# Mutating a minibinder against DNA gyrase subunit A

The target is DNA gyrase subunit A from an unclassified Arthrobacter, and the sequence may cover just one domain of it.

Target sequence: MDEDERQLRQQLMLHEALVQAMDRRDEVFHEIEDSQDMDEAIRRVGQLLGLDEHGSRAVLDMQARTFTRDRRRAIASFAEELRSRLPDRR

Starting minibinder, 87 residues: MKEEDRRAIELLLEAARRISESDDEVVVLKSGDTVLEFYRDGDVYLANPKEFSPGVRRFARGIAHLYWVTGSYELVKELIEEFLEEN

Predicted structure:
Amino acid sequence: MDEDERQLRQQLMLHEALVQAMDRRDEVFHEIEDSQDMDEAIRRVGQLLGLDEHGSRAVLDMQARTFTRDRRRAIASFAEELRSRLPDRR
Amino acid sequence: MKEEDRRAIELLLEAARRISESDDEVVVLKSGDTVLEFYRDGDVYLANPKEFSPGVRRFARGIAHLYWVTGSYELVKELIEEFLEEN
Repeated sequence: MDEDERQLRQQLMLHEALVQAMDRRDEVFHEIEDSQDMDEAIRRVGQLLGLDEHGSRAVLDMQARTFTRDRRRAIASFAEELRSRLPDRR
Repeated sequence: MKEEDRRAIELLLEAARRISESDDEVVVLKSGDTVLEFYRDGDVYLANPKEFSPGVRRFARGIAHLYWVTGSYELVKELIEEFLEEN
């Protein structure tokens, strides 16, 4: 496996986690509300969105200002840039 | 990993630390011929007369982007350190 591809896939996964969280924000906040502490929230959000610990922590640390239209677009655009550099499986 | 690649990623770690400890809009670090500018708004400038391996600049941009979104030095520190250990 190409080392560059492995790092690219990791970065993509993290940025896609942020995109998912913004799209499913109501579900994410419901899981957080039901959690006793940060460790439980990490687990619940990870299970909800299918994330590893780094992705879940990124989502939970997301700043509210990230939800402005321009910032959401920037994150989504960067995720698409990363995806465009992956080998096409089809 | 090329020497210039490792040097650049080590500077990225130091820049993330410094930006997290200040209100500065940018941290500028130099090591040898490598120049790194790490911006609080999620941008990065990384240069060396020798070329970096593919993906080094992209990784640096990703880290700055994640810091911009999360404000978490601890998250990006772990990601950078894992990069250095795995490469």

The site was mostly helical. It included the target's hydrophobic L8, L14, L18, I75, F78 and L82, a loop carrying M62 and Q63, and charged residues such as D4, R57, E81 and R85. The binder met it with helix 2, whose contacts ran from R58 to T70, and with helix 3 and the tail, from L75 to N87.

Every structure and binding outcome here was computed, and none was measured. Each candidate was built on the best design so far and compared with it.

## L75F

L75F was predicted to enhance the binder's affinity for the target. In helix 3, the original leucine rested against the target's H54 and A58. Phenylalanine kept both contacts and also reached the target's R57. A flat ring can lie along a histidine or the long stem of an arginine, so it probably covered this patch more fully. The mutation was carried forward.

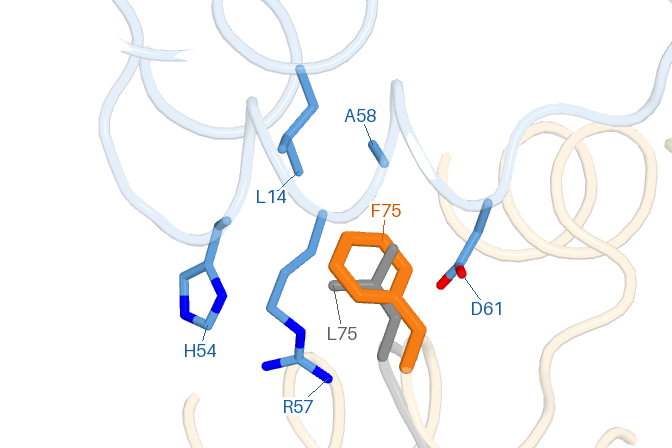
L75F beside target residues L14, H54, R57, A58 and D61, with the old side chain in gray, the new one in orange and the target's residues in blue. The close-ups each come from a single predicted structure, whose polar contacts are dashed; some don't hold up in repeat predictions, and the text doesn't count them.

## T70S

The predicted effect of T70S on binding was unfavorable. The binder's T70, at the end of helix 2, sat against the target's D61, and so did the serine. Elsewhere, the binder's E86 was no longer close to the like-charged target E3, which should hardly hurt. The contacts do not explain the loss, though threonine's extra methyl group may provide a snugger fit. Threonine stayed.

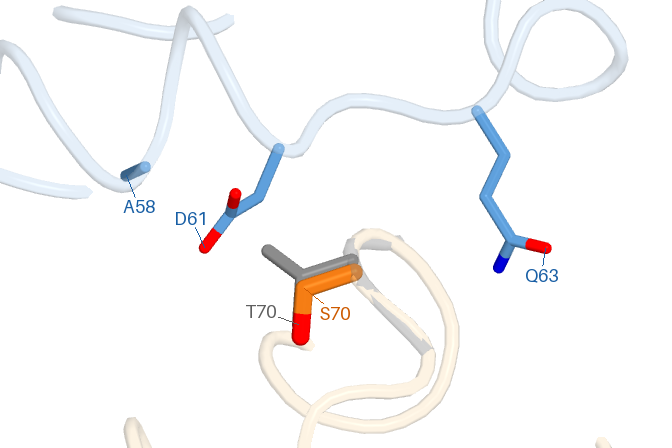
T70S with the target's A58, D61 and Q63.

## R58W

With R58W, the complex was predicted to form more readily. The binder's R58, in helix 2, had made a salt bridge with the target's D4 and leaned on L8 and L82, but it also put a positive charge near the target's R85.

Tryptophan gave up the salt bridge, kept both leucine contacts and added packing against the target's F78, E81 and R85. This largely hydrophobic patch seems to suit a broad, uncharged ring, and relief from charge repulsion may have helped too. R58W joined L75F in the best design so far.

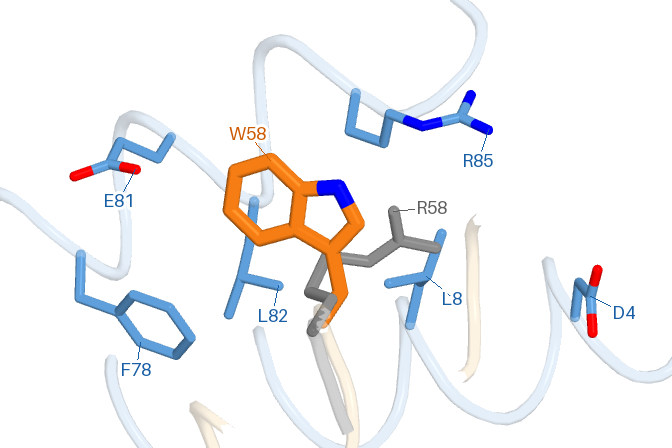
R58W among the target's D4, L8, F78, E81, L82 and R85.

## T70S alongside W58

Tried again with W58 in place, T70S was predicted to reduce affinity sharply. Both threonine and serine again touched the target's D61, while the binder's H65 picked up a contact with the target's H15. Nothing there accounts for so large a drop, but the preference for threonine had now held in two backgrounds, and T70 was kept.

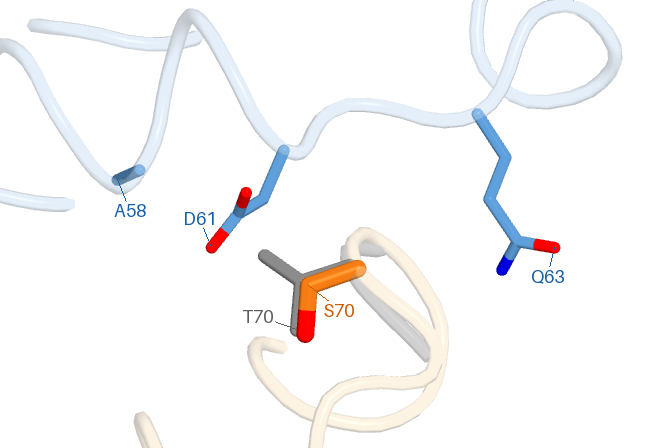
T70S in the W58 design, with the target's A58, D61 and Q63.

## G62I

The computed effect of G62I on binding was strongly unfavorable. The binder's G62 lay in the middle of helix 2, only grazing the target's Q11, H15 and F78. With isoleucine there, the binder could not be placed on the target with confidence, so there were no reliable new contacts to read. Glycine's lack of a side chain probably lets the helix sit close to the target, where a bulky, branched residue would collide. The mutation was dropped.

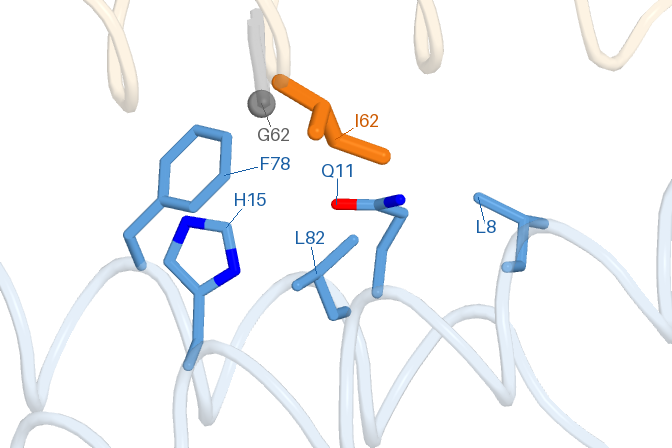
G62I with the target's L8, Q11, H15, F78 and L82.

## E82S

After E82S, the complex was expected to form less readily. From helix 3, the binder's E82 had hydrogen-bonded to the target's H54. Serine made no consistent contact with the target, although the binder's H65 again met the target's H15. Serine can form hydrogen bonds too, but it was probably too short to span this gap. Glutamate was retained.

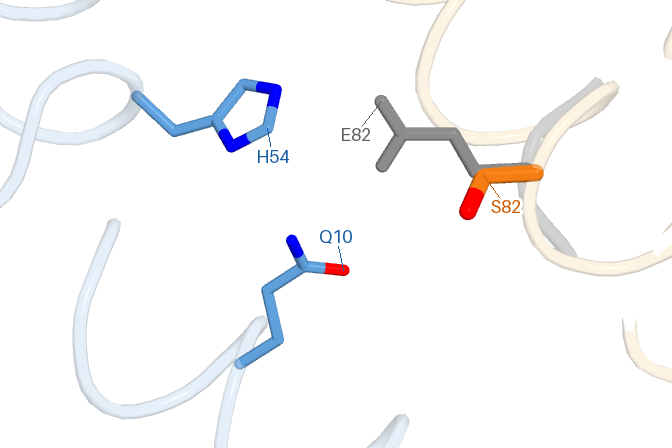
E82S near the target's Q10 and H54.

## L79G/E86Y

Together, L79G and E86Y were predicted to lower affinity by a large margin. Both lie in helix 3. The binder's L79 had packed against the target's L14 and H54, and glycine lost those contacts. The binder's E86 had formed a salt bridge with the target's R6 and a hydrogen bond with Q7, whereas tyrosine merely brushed E3.

Other contacts shifted as well: the binder's E82 lost its bond to target H54, and its W68 left target A74 while gaining a backbone hydrogen bond to target R65. Lost packing, a lost charge pair and a helix loosened by glycine could all have contributed, so neither mutation can be singled out. Neither was kept.

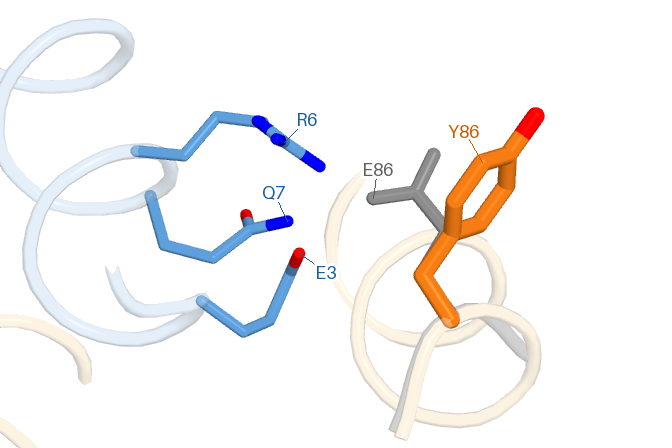
The E86Y half of the pair, with the target's E3, R6 and Q7.

## L66P

L66P had a strongly unfavorable effect on predicted binding. The binder's L66, within helix 2, had nestled against the target's L14 and H15, and the proline variant yielded no trustworthy bound arrangement. Proline lacks the amide hydrogen needed to continue a helix, so it likely distorted helix 2 as well as removing a hydrophobic contact. Leucine remained.

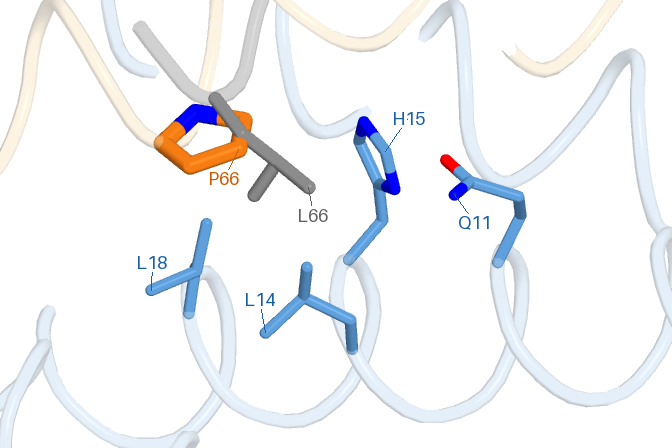
L66P facing the target's Q11, L14, H15 and L18.

## V69P

With V69P, the modelled complex formed much less readily. Near the end of helix 2, the binder's V69 fitted among the target's L18, M62, T66 and I75, and its backbone hydrogen-bonded to Q63 and T66.

Proline preserved much of this, including the backbone-to-backbone bond with Q63, but lost the M62 contact and the other bond to Q63. Farther along the helix, the binder's F59 came away from the target's Q11. Proline's rigid ring may have both filled the pocket less well and shifted the helix. It was not carried forward.

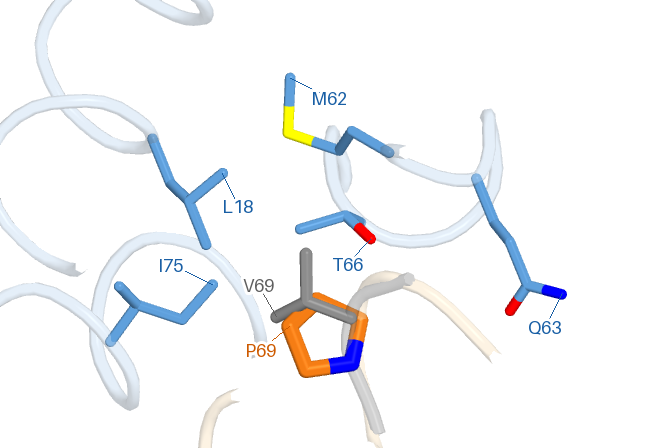
V69P with the target's L18, M62, Q63, T66 and I75.

## V69F

V69F was predicted to be a strongly affinity-reducing change. Phenylalanine still touched the target's L18 and I75 and newly reached R71, but it lost M62 and T66. Of valine's hydrogen bonds, only the backbone-to-backbone link with Q63 survived. The binder's W68 also lost its bond to target Q63, and its F59 again left target Q11.

The ring was probably too large to seat where valine did. Together with the proline result, this suggests a pocket that is particular about shape, where being hydrophobic is not enough. Valine stayed.

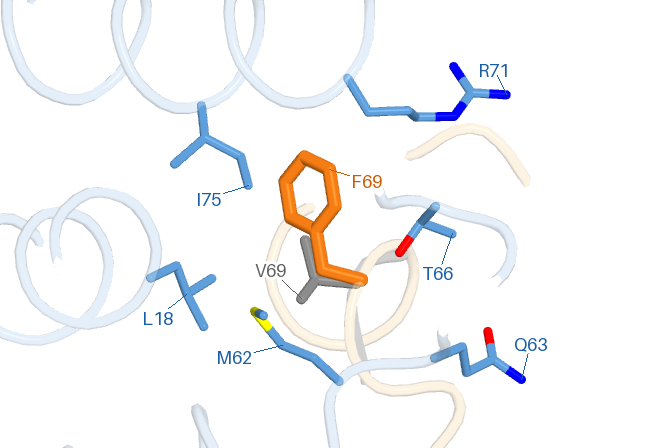
V69F with the target's L18, M62, Q63, T66, R71 and I75.

## E78R/L79V

The computed effect of E78R/L79V on binding was heavily unfavorable. In helix 3, the binder's E78 had paired with the target's R57, and arginine replaced that salt bridge with two positive charges side by side. At binder position 79, valine only skimmed the target's Q7, Q10, Q11 and L14, where leucine had packed against L14 and H54. The binder's F75 also traded target H54 for L14.

Repulsion and poorer packing are both plausible causes, but their shares cannot be separated. The pair was discarded.

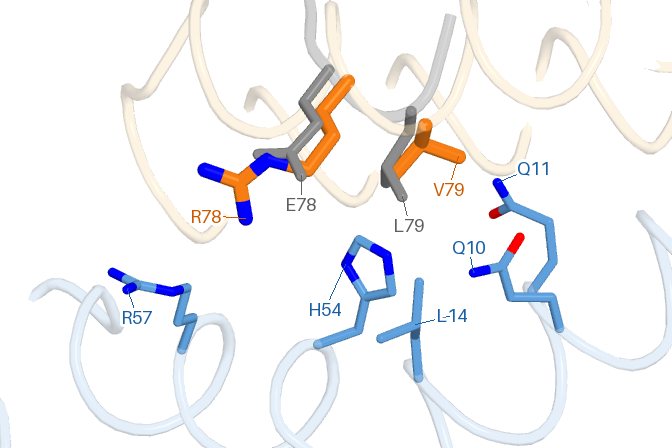
E78R and L79V with the target's Q10, Q11, L14, H54 and R57.

## P54E

Following P54E, the complex was predicted to form more readily. At the start of helix 2, the binder's proline had made only glancing contact with the target's D4 and R85. Glutamate formed a salt bridge with R85, although it also sat near the like-charged D4. The binder's neighboring G55 gained a backbone hydrogen bond to target D4, while its L79 lost touch with target L14.

The gain could have come from the new charge pair or from a backbone freed of proline. P54E was added to the best design so far.

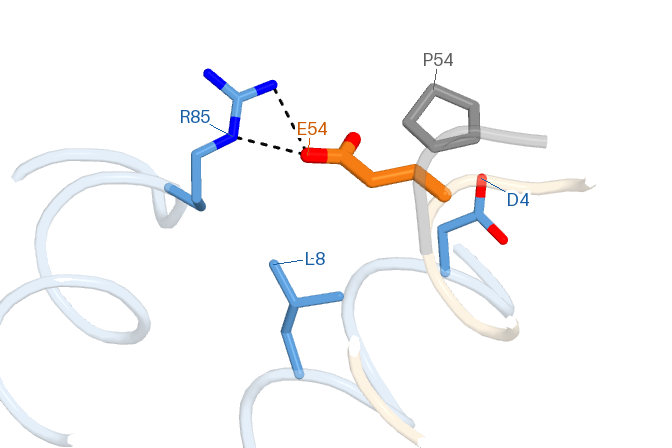
P54E with the target's D4, L8 and R85.

## E54R

E54R was predicted to be roughly affinity-neutral. Arginine gave up the salt bridge to the target's R85 and hydrogen-bonded to that residue's backbone instead, also ending the like-charge pairing with target D4. Since opposite charges did about equally well, the earlier gain probably did not depend on the salt bridge as such. Removing proline, or supplying a long polar side chain, fits both results. Glutamate was left in place.

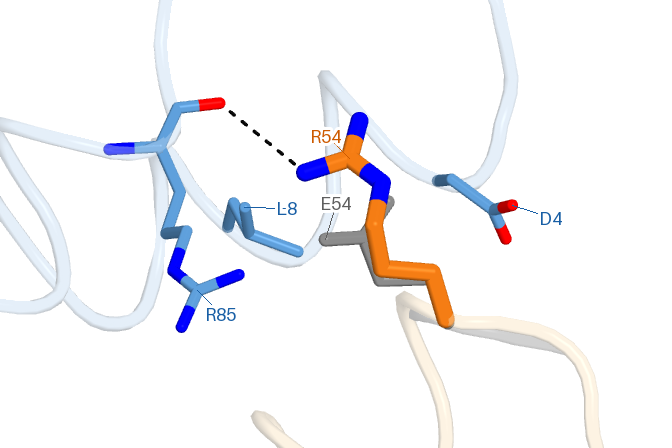
E54R with the target's D4, L8 and R85.

## P49E/N87S

The predicted effect of P49E/N87S on binding was favorable. Binder position 49, in a loop, made no lasting target contact as either proline or glutamate. At the binder's C-terminus, N87 had scarcely reached the target's E3 and Q7, whereas serine hydrogen-bonded to E3.

That bond is an appealing explanation, but P49E could have acted indirectly through the loop's shape or the binder's charge. Neither mutation was tested alone, and both were carried forward.

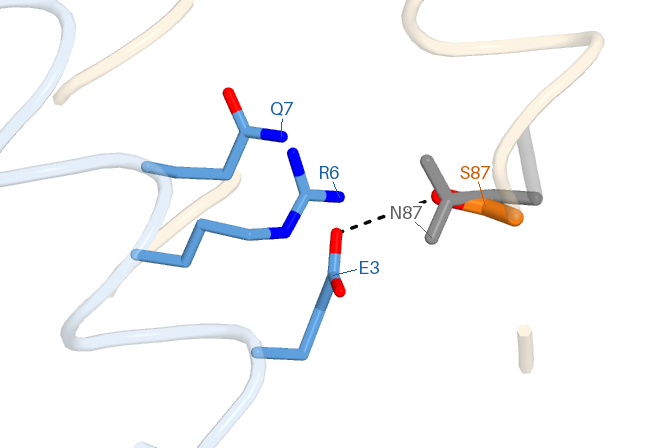
The N87S half of the pair, with the target's E3, R6 and Q7.

## L79F

With L79F, the complex was expected to form less readily. By this point the binder's L79 packed only against the target's H54, and phenylalanine extended that to Q10 and L14. However, the binder's E82 lost its hydrogen bond to target H54, and its E86 came near the like-charged target E3. The larger ring may have nudged helix 3 out of position, costing more than the extra packing returned. Leucine was kept.

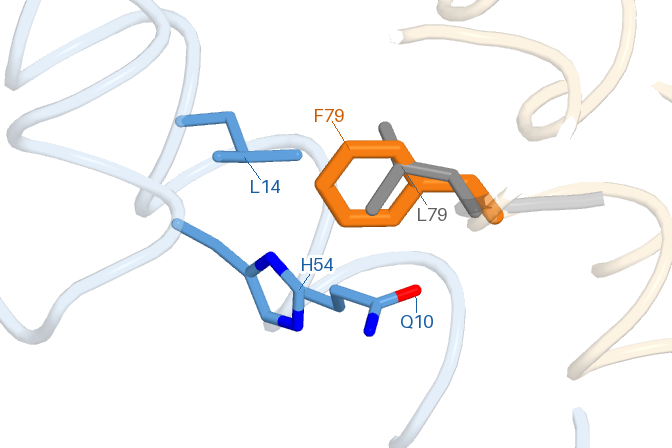
L79F with the target's Q10, L14 and H54.

## Y67E

Y67E was predicted to cut affinity steeply. The binder's Y67, in helix 2, had only lightly touched the target's Q63, yet the glutamate variant gave no confident model of the complex. So faint a contact does not explain the result. Tyrosine may support the binder's own fold, or a negative charge may be unwelcome here. The mutation was dropped.

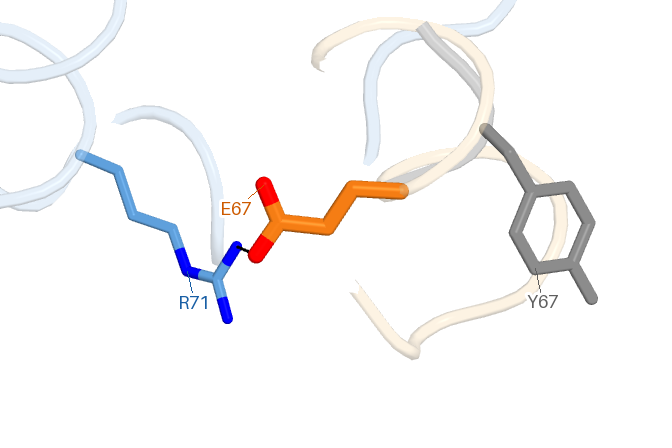
Y67E with the target's R71.

## What this target wants from a binder

The best design overall carried P49E/P54E/R58W/L75F/N87S. Its predicted binding was far better than that of the starting design, and its interface was modelled with confidence.

Final sequence: MKEEDRRAIELLLEAARRISESDDEVVVLKSGDTVLEFYRDGDVYLANEKEFSEGVRWFARGIAHLYWVTGSYEFVKELIEEFLEES

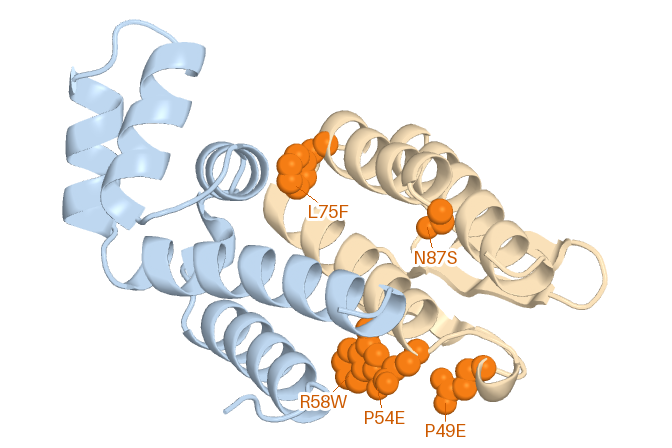
The whole final complex, with the target in pale blue, the binder in pale orange and the side chains that differ from the start as orange spheres.

The predictions favor aromatic rings at two binder positions: W58 against the target's L8, F78 and L82, and F75 against the target's H54, R57 and A58. Elsewhere they favor a close fit over bulk. That means glycine at binder position 62, leucine at 66 against target L14 and H15, valine at 69 in the pocket by the target's M62–Q63 loop, and leucine at 79 beside target H54. The binder's Y67 and T70 also look worth keeping, for less obvious reasons. Its F59, R61, H65 and W68 contacted the target too, but were never varied.

Among polar contacts, the models favor the binder's E82 reaching target H54, and a long polar residue of either charge at binder position 54. The best design also paired binder E78 with target R57, E86 with target R6 and S87 with target E3, though those positions were only tested in double mutations.

The predictions argue against proline at binder positions 66 and 69, bulkier side chains at 62, 69 and 79, serine at 70 or 82, and glutamate at 67. An added contact was no guarantee of better predicted binding, especially when neighboring hydrogen bonds were lost along the way.